# Side-chain swaps in a nanobody against a PqqD family protein

The target is a small PqqD family protein from Bacteroidota. The site is a largely helical surface with adjoining strands and loops, mixing acidic, basic and hydrophobic side chains.

Target sequence: MNLKWQINPEVLSSKIDEEAILMSFEAESYFGLDPVGSRIWELLSKTPVTADELVVHLMEEYEVNEATCREDVQRFIDDMLAKKLIQQVPVSA

Starting nanobody: QVQLVESGGGLVQPGRSLRLSCAASGYISSTDDMAWYRQAPGKQRELVASITYGGIKYYADSVKGRFTISRDNGKNTVYLQMNSLKPEDTAVYYCNVGYDQYWGQGTQVTVSS

Every structure and binding outcome here is a prediction, with no experimental affinity data behind it. Residues are numbered sequentially along each chain, not by an antibody scheme. All swaps are in the binder, and each variant is built on and compared with the parent sequence, the best design so far.

## Thr31→Ile and Ile56→Val

The variant with Thr31→Ile and Ile56→Val is predicted to engage the target far less strongly than the parent sequence. In the parent, Thr31 of CDR1 rests on the target's Arg75 and Asp79, while Ile56 of CDR2 nestles among Val36, Tyr62, Val64, Cys69 and Asp72. No reliable pose emerges for the variant. Valine, a carbon shorter, may underfill that mostly hydrophobic patch, but the paired swaps cannot be separated here.

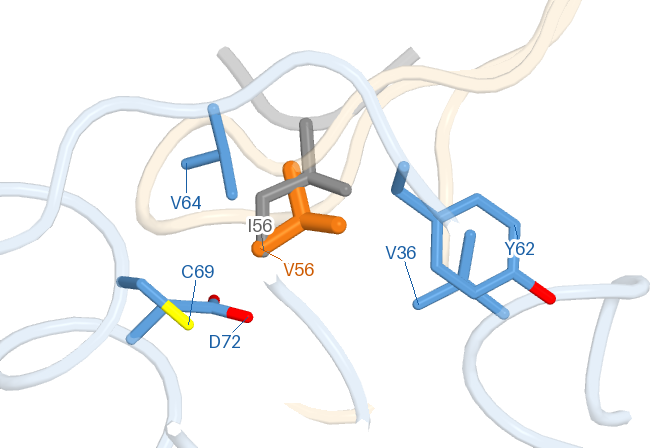
Ile56→Val beside the target's Val36, Tyr62, Val64, Cys69 and Asp72, with the old side chain gray, the new one orange and target residues blue. Each close-up shows one of several predicted models, with close polar atoms joined by dashes; the text follows the consensus of the predictions, so the two can differ.

## Tyr53→Lys

With Tyr53→Lys, the binder is expected to bind far less avidly, and its placement becomes uncertain. Tyr53 of CDR2 lies against the target's Arg75. An aromatic ring is a good partner for arginine, whereas lysine would bring a second positive charge close to it.

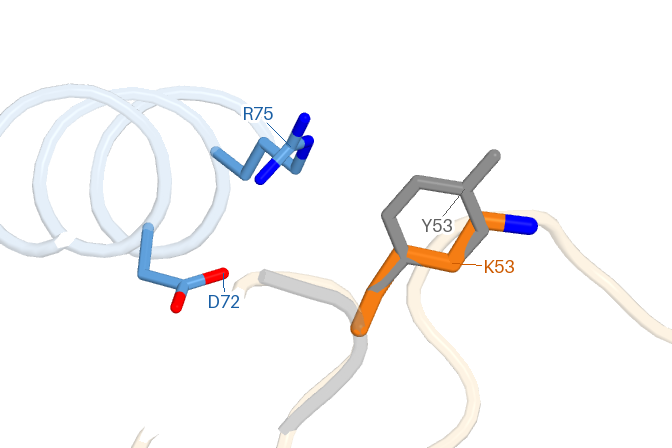
Tyr53→Lys laid onto the parent's pose, near the target's Asp72 and Arg75.

## Tyr53→Ser

Introducing Tyr53→Ser sharply lowers predicted affinity, again leaving no dependable pose. Serine is uncharged, so repulsion cannot explain both results. The likelier common cause is loss of the broad ring against the target's Arg75.

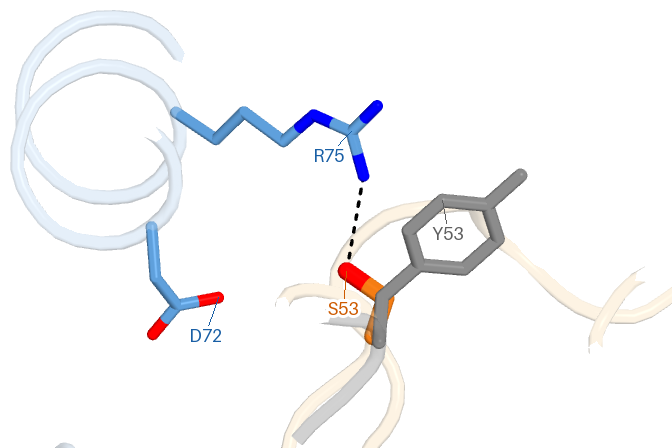
Tyr53→Ser near the target's Asp72 and Arg75.

## Asp33→Phe and Gly55→Pro

Judged against the parent sequence, Asp33→Phe with Gly55→Pro confers improved predicted binding. Asp33 of CDR1 sits close to the target's Asp34, like charge beside like. Phenylalanine removes that pairing and spreads over Gly32, Leu33 and Asp34. In CDR2, Pro55 only grazes the target, much as glycine does, though it may stiffen the loop.

The binder's Ser50 also gains a hydrogen bond to Asp34, and its Tyr99 trades the target's Glu19, Ile21 and Gly32 for Phe31. Charge relief is a plausible explanation, but neither swap is tested alone. Both enter the parent sequence.

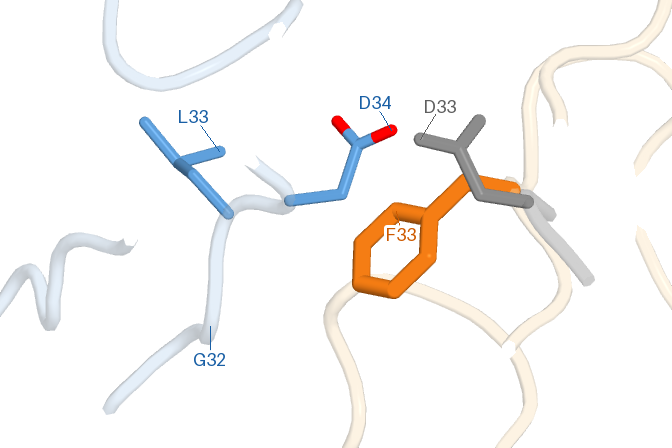
Asp33→Phe beside the target's Gly32, Leu33 and Asp34.

## Thr31→Asp and Phe33→Val

With Thr31→Asp and Phe33→Val, the modelled binder holds the target much less firmly. Thr31 hydrogen-bonds to the target's Asp79, and aspartate replaces that bond with neighboring negative charges. Val33 reaches only Asp34, giving up Gly32 and Leu33, and the binder's Ser50 loses its bond to Asp34. Either swap could be costly.

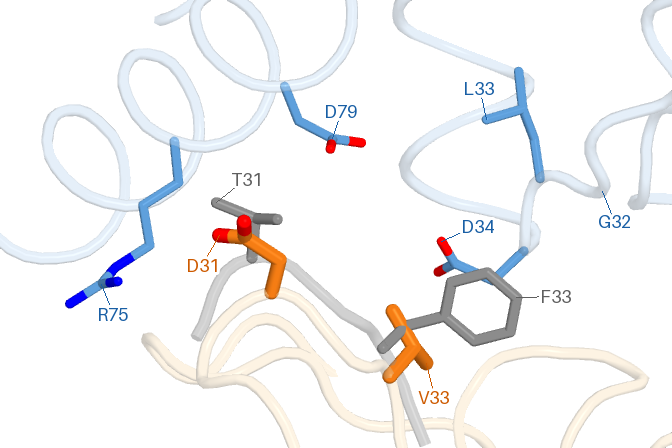
Phe33→Val and Thr31→Asp with the target's Gly32, Leu33, Asp34, Arg75 and Asp79.

## Gly54→Arg

The Gly54→Arg variant is computed to engage the target far less strongly, with no trustworthy pose. Gly54 of CDR2 hydrogen-bonds through its backbone to the target's Asp72. Although arginine complements that charge, such a close approach probably leaves little room for a long side chain.

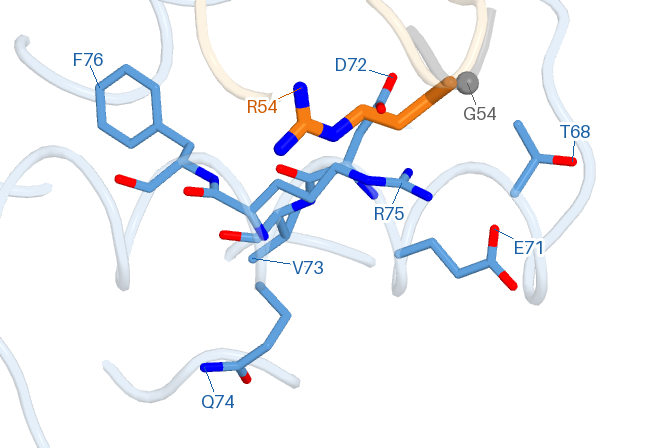
Gly54→Arg laid onto the parent's pose, beside the target's Thr68 and Glu71 through Phe76.

## Thr52→Ile

With Thr52→Ile, the predictions suggest much less avid binding and offer no settled pose. Thr52 of CDR2 touches the target's Val36 and hydrogen-bonds to Asp72. Isoleucine is bulkier and lacks the hydroxyl, so it may crowd Asp72 while depriving it of a partner.

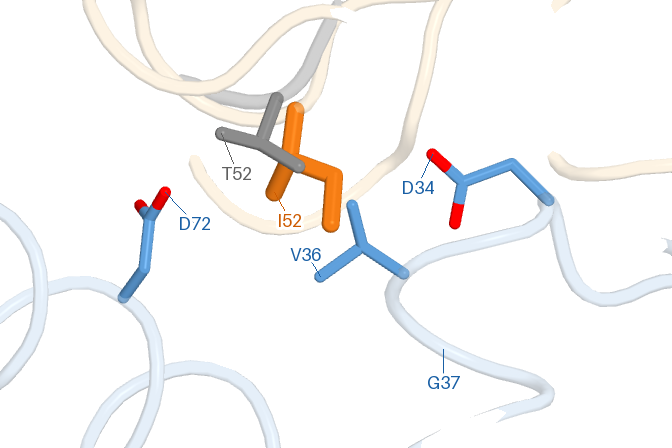
Thr52→Ile laid onto the parent's pose, near the target's Asp34, Val36, Gly37 and Asp72.

## Asp32→Tyr and Thr52→Ser

Introducing Asp32→Tyr and Thr52→Ser raises predicted affinity. Asp32 of CDR1 lies near the target's similarly charged Asp79. Tyrosine instead lies against Asp72, Arg75 and Phe76 and hydrogen-bonds to Asp72. Ser52 keeps threonine's bond to Asp72 but loses the Val36 contact.

The binder also gains hydrogen bonds from the Tyr53 backbone to Asp72 and from Tyr99 to Asp79, while Ile56 leaves Cys69. The contacts point toward Tyr32, though the credit belongs to the pair. Both swaps carry forward.

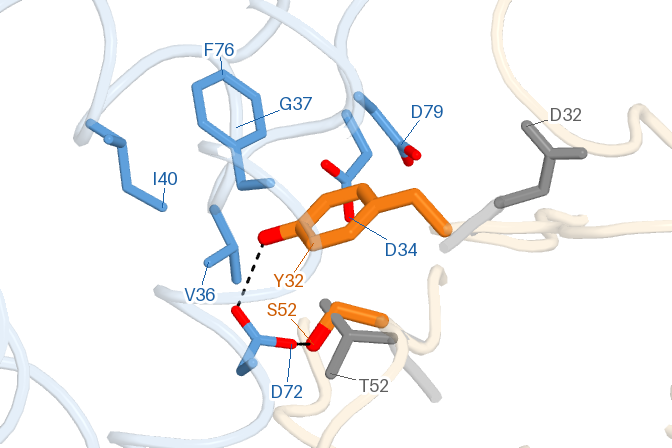
Asp32→Tyr and Thr52→Ser among target residues including Val36, Asp72, Phe76 and Asp79.

## Ser50→Leu

Relative to the parent sequence, Ser50→Leu confers greatly diminished predicted binding, and the pose is unresolved. In this parent, Ser50 of CDR2 only brushes the target's Asp34 and Pro35. Light contact need not mean spare room: leucine may be too large here.

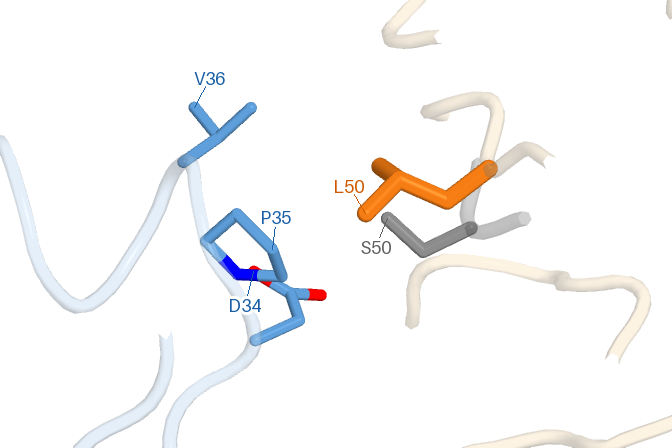
Ser50→Leu near the target's Asp34, Pro35 and Val36.

## Ser50→Asn and Tyr53→Thr

With Ser50→Asn and Tyr53→Thr, the binder is expected to hold the target far less firmly, and it cannot be placed reliably. Asparagine adds bulk beside the target's Asp34 and Pro35, while threonine removes the ring from Arg75. Both positions have already proved sensitive, so the blame cannot be assigned.

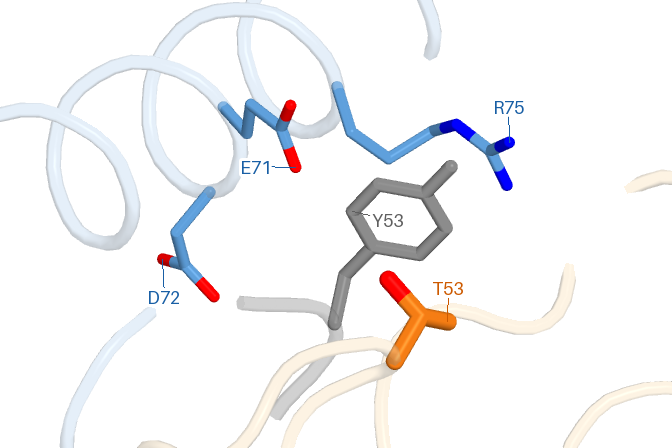
Tyr53→Thr laid onto the parent's pose, near the target's Glu71, Asp72 and Arg75.

## Phe33→Arg and Tyr53→Gln

The variant with Phe33→Arg and Tyr53→Gln engages the target far less strongly in the prediction and lacks a credible pose. It gives up the rings that cover the target's Gly32 to Asp34 stretch and Arg75. Arg33 could in principle pair with Asp34, but any benefit is hidden, and losing Tyr53 might alone explain the result.

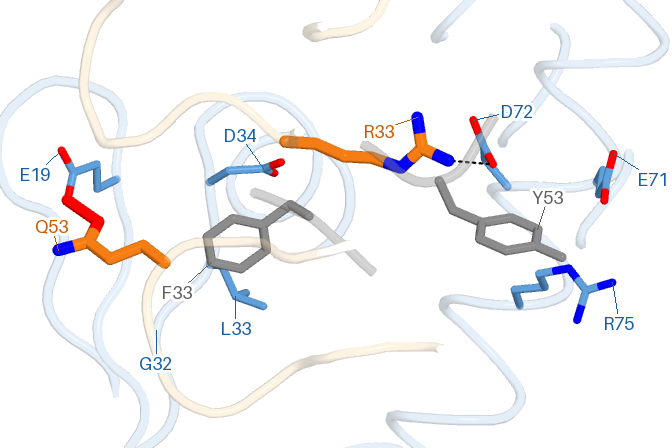
Phe33→Arg and Tyr53→Gln with target residues including Gly32, Leu33, Asp34 and Arg75.

## Ser52→Tyr and Ile56→Leu

With Ser52→Tyr and Ile56→Leu, the binder is modelled to bind far less avidly, in a shifted pose. Tyr52 abandons the target's Asp72 for contact with Phe76 and a hydrogen bond to Asp79. Leu56 keeps Val36 and adds a backbone bond to Asp72, but loses Tyr62 and Val64. The binder's Tyr32 and Tyr53 also lose their bonds to Asp72, so the new contacts apparently fail to repay the disruption.

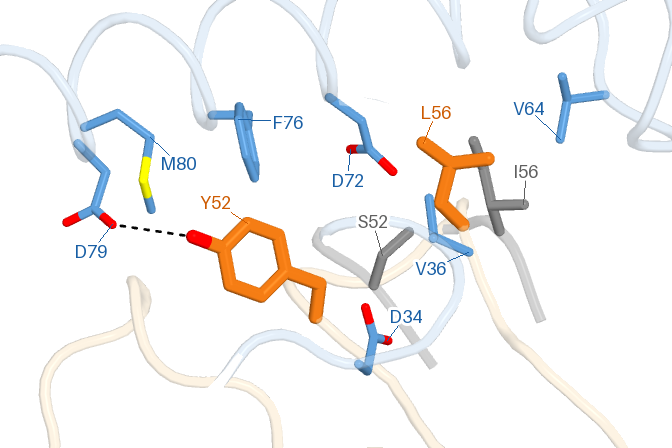
Ile56→Leu and Ser52→Tyr among target residues including Val36, Val64, Asp72, Phe76 and Asp79.

## Thr31→Ile

Introducing Thr31→Ile alone raises predicted affinity, and the swap joins the parent sequence. Old and new side chains both merely skim the target's Arg75, so the contacts do not explain the gain. The result casts suspicion on Ile56→Val in the first variant, although the surrounding sequence has since changed.

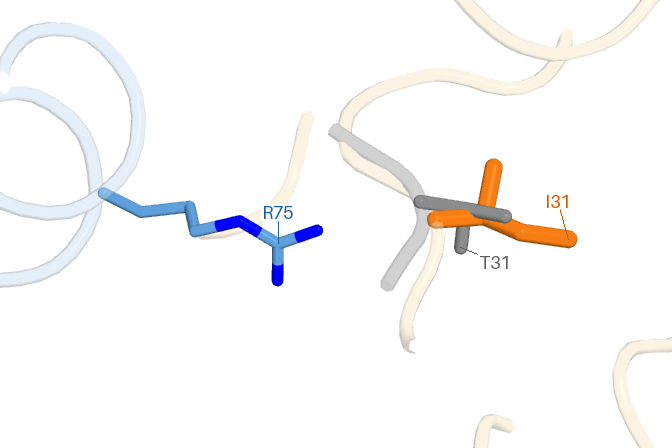
Thr31→Ile beside the target's Arg75.

## Tyr32→Phe

Against the parent sequence, Tyr32→Phe confers diminished predicted binding. Phenylalanine still sits against the target's Asp72 and Phe76 and adds Arg75, but cannot make tyrosine's hydrogen bond to Asp72. Elsewhere, the binder's Ser50 gains a bond to Asp34, and Ser52 loses the Val36 contact it has in this parent. Since only a hydroxyl is removed, its bond to Asp72 probably matters.

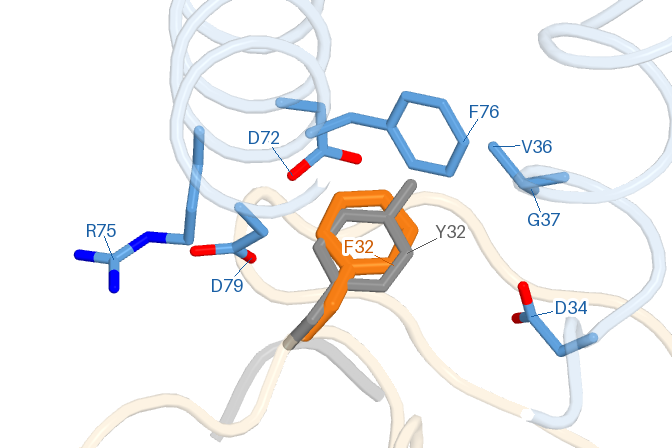
Tyr32→Phe among target residues including Asp72, Arg75, Phe76 and Asp79.

## Tyr32→Lys and Tyr99→Trp

With Tyr32→Lys and Tyr99→Trp, the computed hold on the target is much less firm, and the pose moves. Lys32 finds no lasting contact, giving up the target's Asp72 and Phe76. In the parent, Tyr99 of CDR3 lies among the target's Phe31, Leu33, Phe76, Asp79, Met80 and Lys83, hydrogen-bonding to Asp79 and, backbone to backbone, to Gly32. Tryptophan instead sits by Ile16, Glu19 and Ile21, bonding to Glu19. It may be too large for the original niche, though Lys32 could also drive the move.

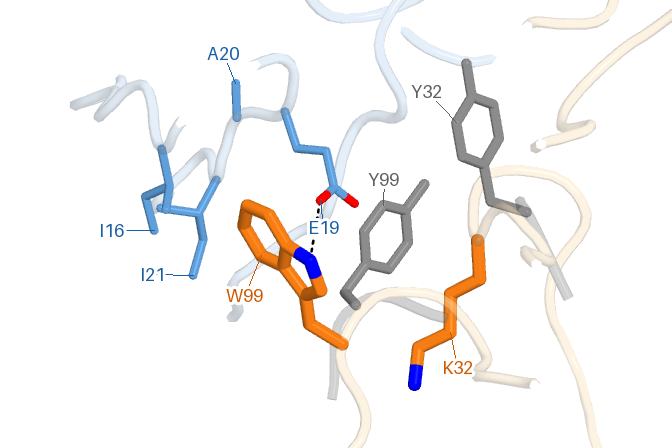
Tyr99→Trp and Tyr32→Lys, with the old binder laid onto the new pose, near the target's Ile16, Glu19, Ala20 and Ile21.

## Ser52→Ile and Gly98→Val

The variant with Ser52→Ile and Gly98→Val is predicted to engage the target far less strongly and yields no convincing pose. Isoleucine again removes the hydroxyl that bonds to the target's Asp72. Gly98 of CDR3 lightly touches the target's Gly32, and valine might crowd it, but the swap at position 52 could suffice.

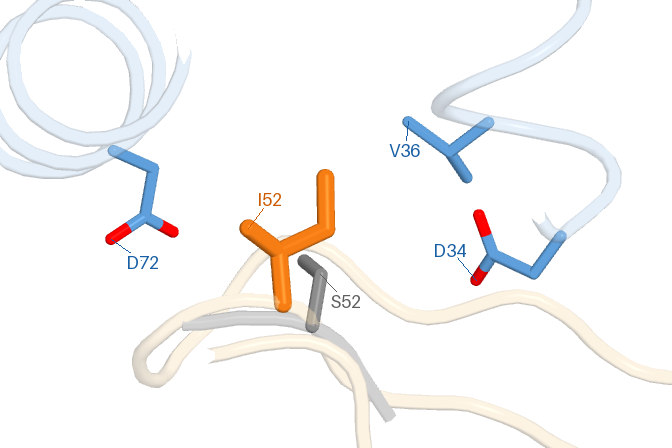
Ser52→Ile near the target's Asp34, Val36 and Asp72.

## The resulting design

The best design carries Thr31→Ile, Asp32→Tyr, Asp33→Phe, Thr52→Ser and Gly55→Pro. It is predicted to bind far better than the starting nanobody, with a confidently modelled interface.

Final sequence: QVQLVESGGGLVQPGRSLRLSCAASGYISSIYFMAWYRQAPGKQRELVASISYGPIKYYADSVKGRFTISRDNGKNTVYLQMNSLKPEDTAVYYCNVGYDQYWGQGTQVTVSS

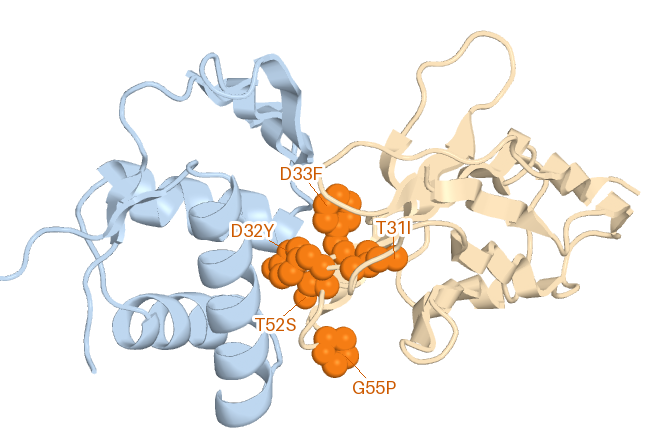
The whole final complex, with the target pale blue, the binder pale orange and side chains that differ from the start as orange spheres.

## What this target wants from a binder

The predictions favor surrounding the target's Asp72 with neutral hydrogen-bond donors: tyrosine at binder position 32, a small hydroxyl side chain at 52, and the backbones of Tyr53 and Gly54. They also favor aromatic rings, with Phe33 over the target's Gly32 to Asp34, Tyr53 against Arg75, and Tyr99 in the niche by Phe76 and Met80. Isoleucine suits position 56, against Val36, Tyr62 and Val64, and is preferred to threonine at 31 for unclear reasons. Several preferences, including those at 33, 56 and 99, rest on paired swaps.

Other contacts are modelled but untested. The binder's Tyr37, Leu47 and Tyr58 together cover the target's Glu18, Glu19 and Pro35, its Ser30 hydrogen-bonds to Arg75, and its Asp100 forms a salt bridge with Lys83.

The predictions argue against acidic side chains at binder positions 31 to 33, near the target's Asp34 and Asp79, and against added bulk at 50, 52 or 54. No variant that adds lysine or arginine improves predicted binding, despite the site's many acids, so fit and well-placed hydrogen bonds appear to be better guides than opposite charge alone.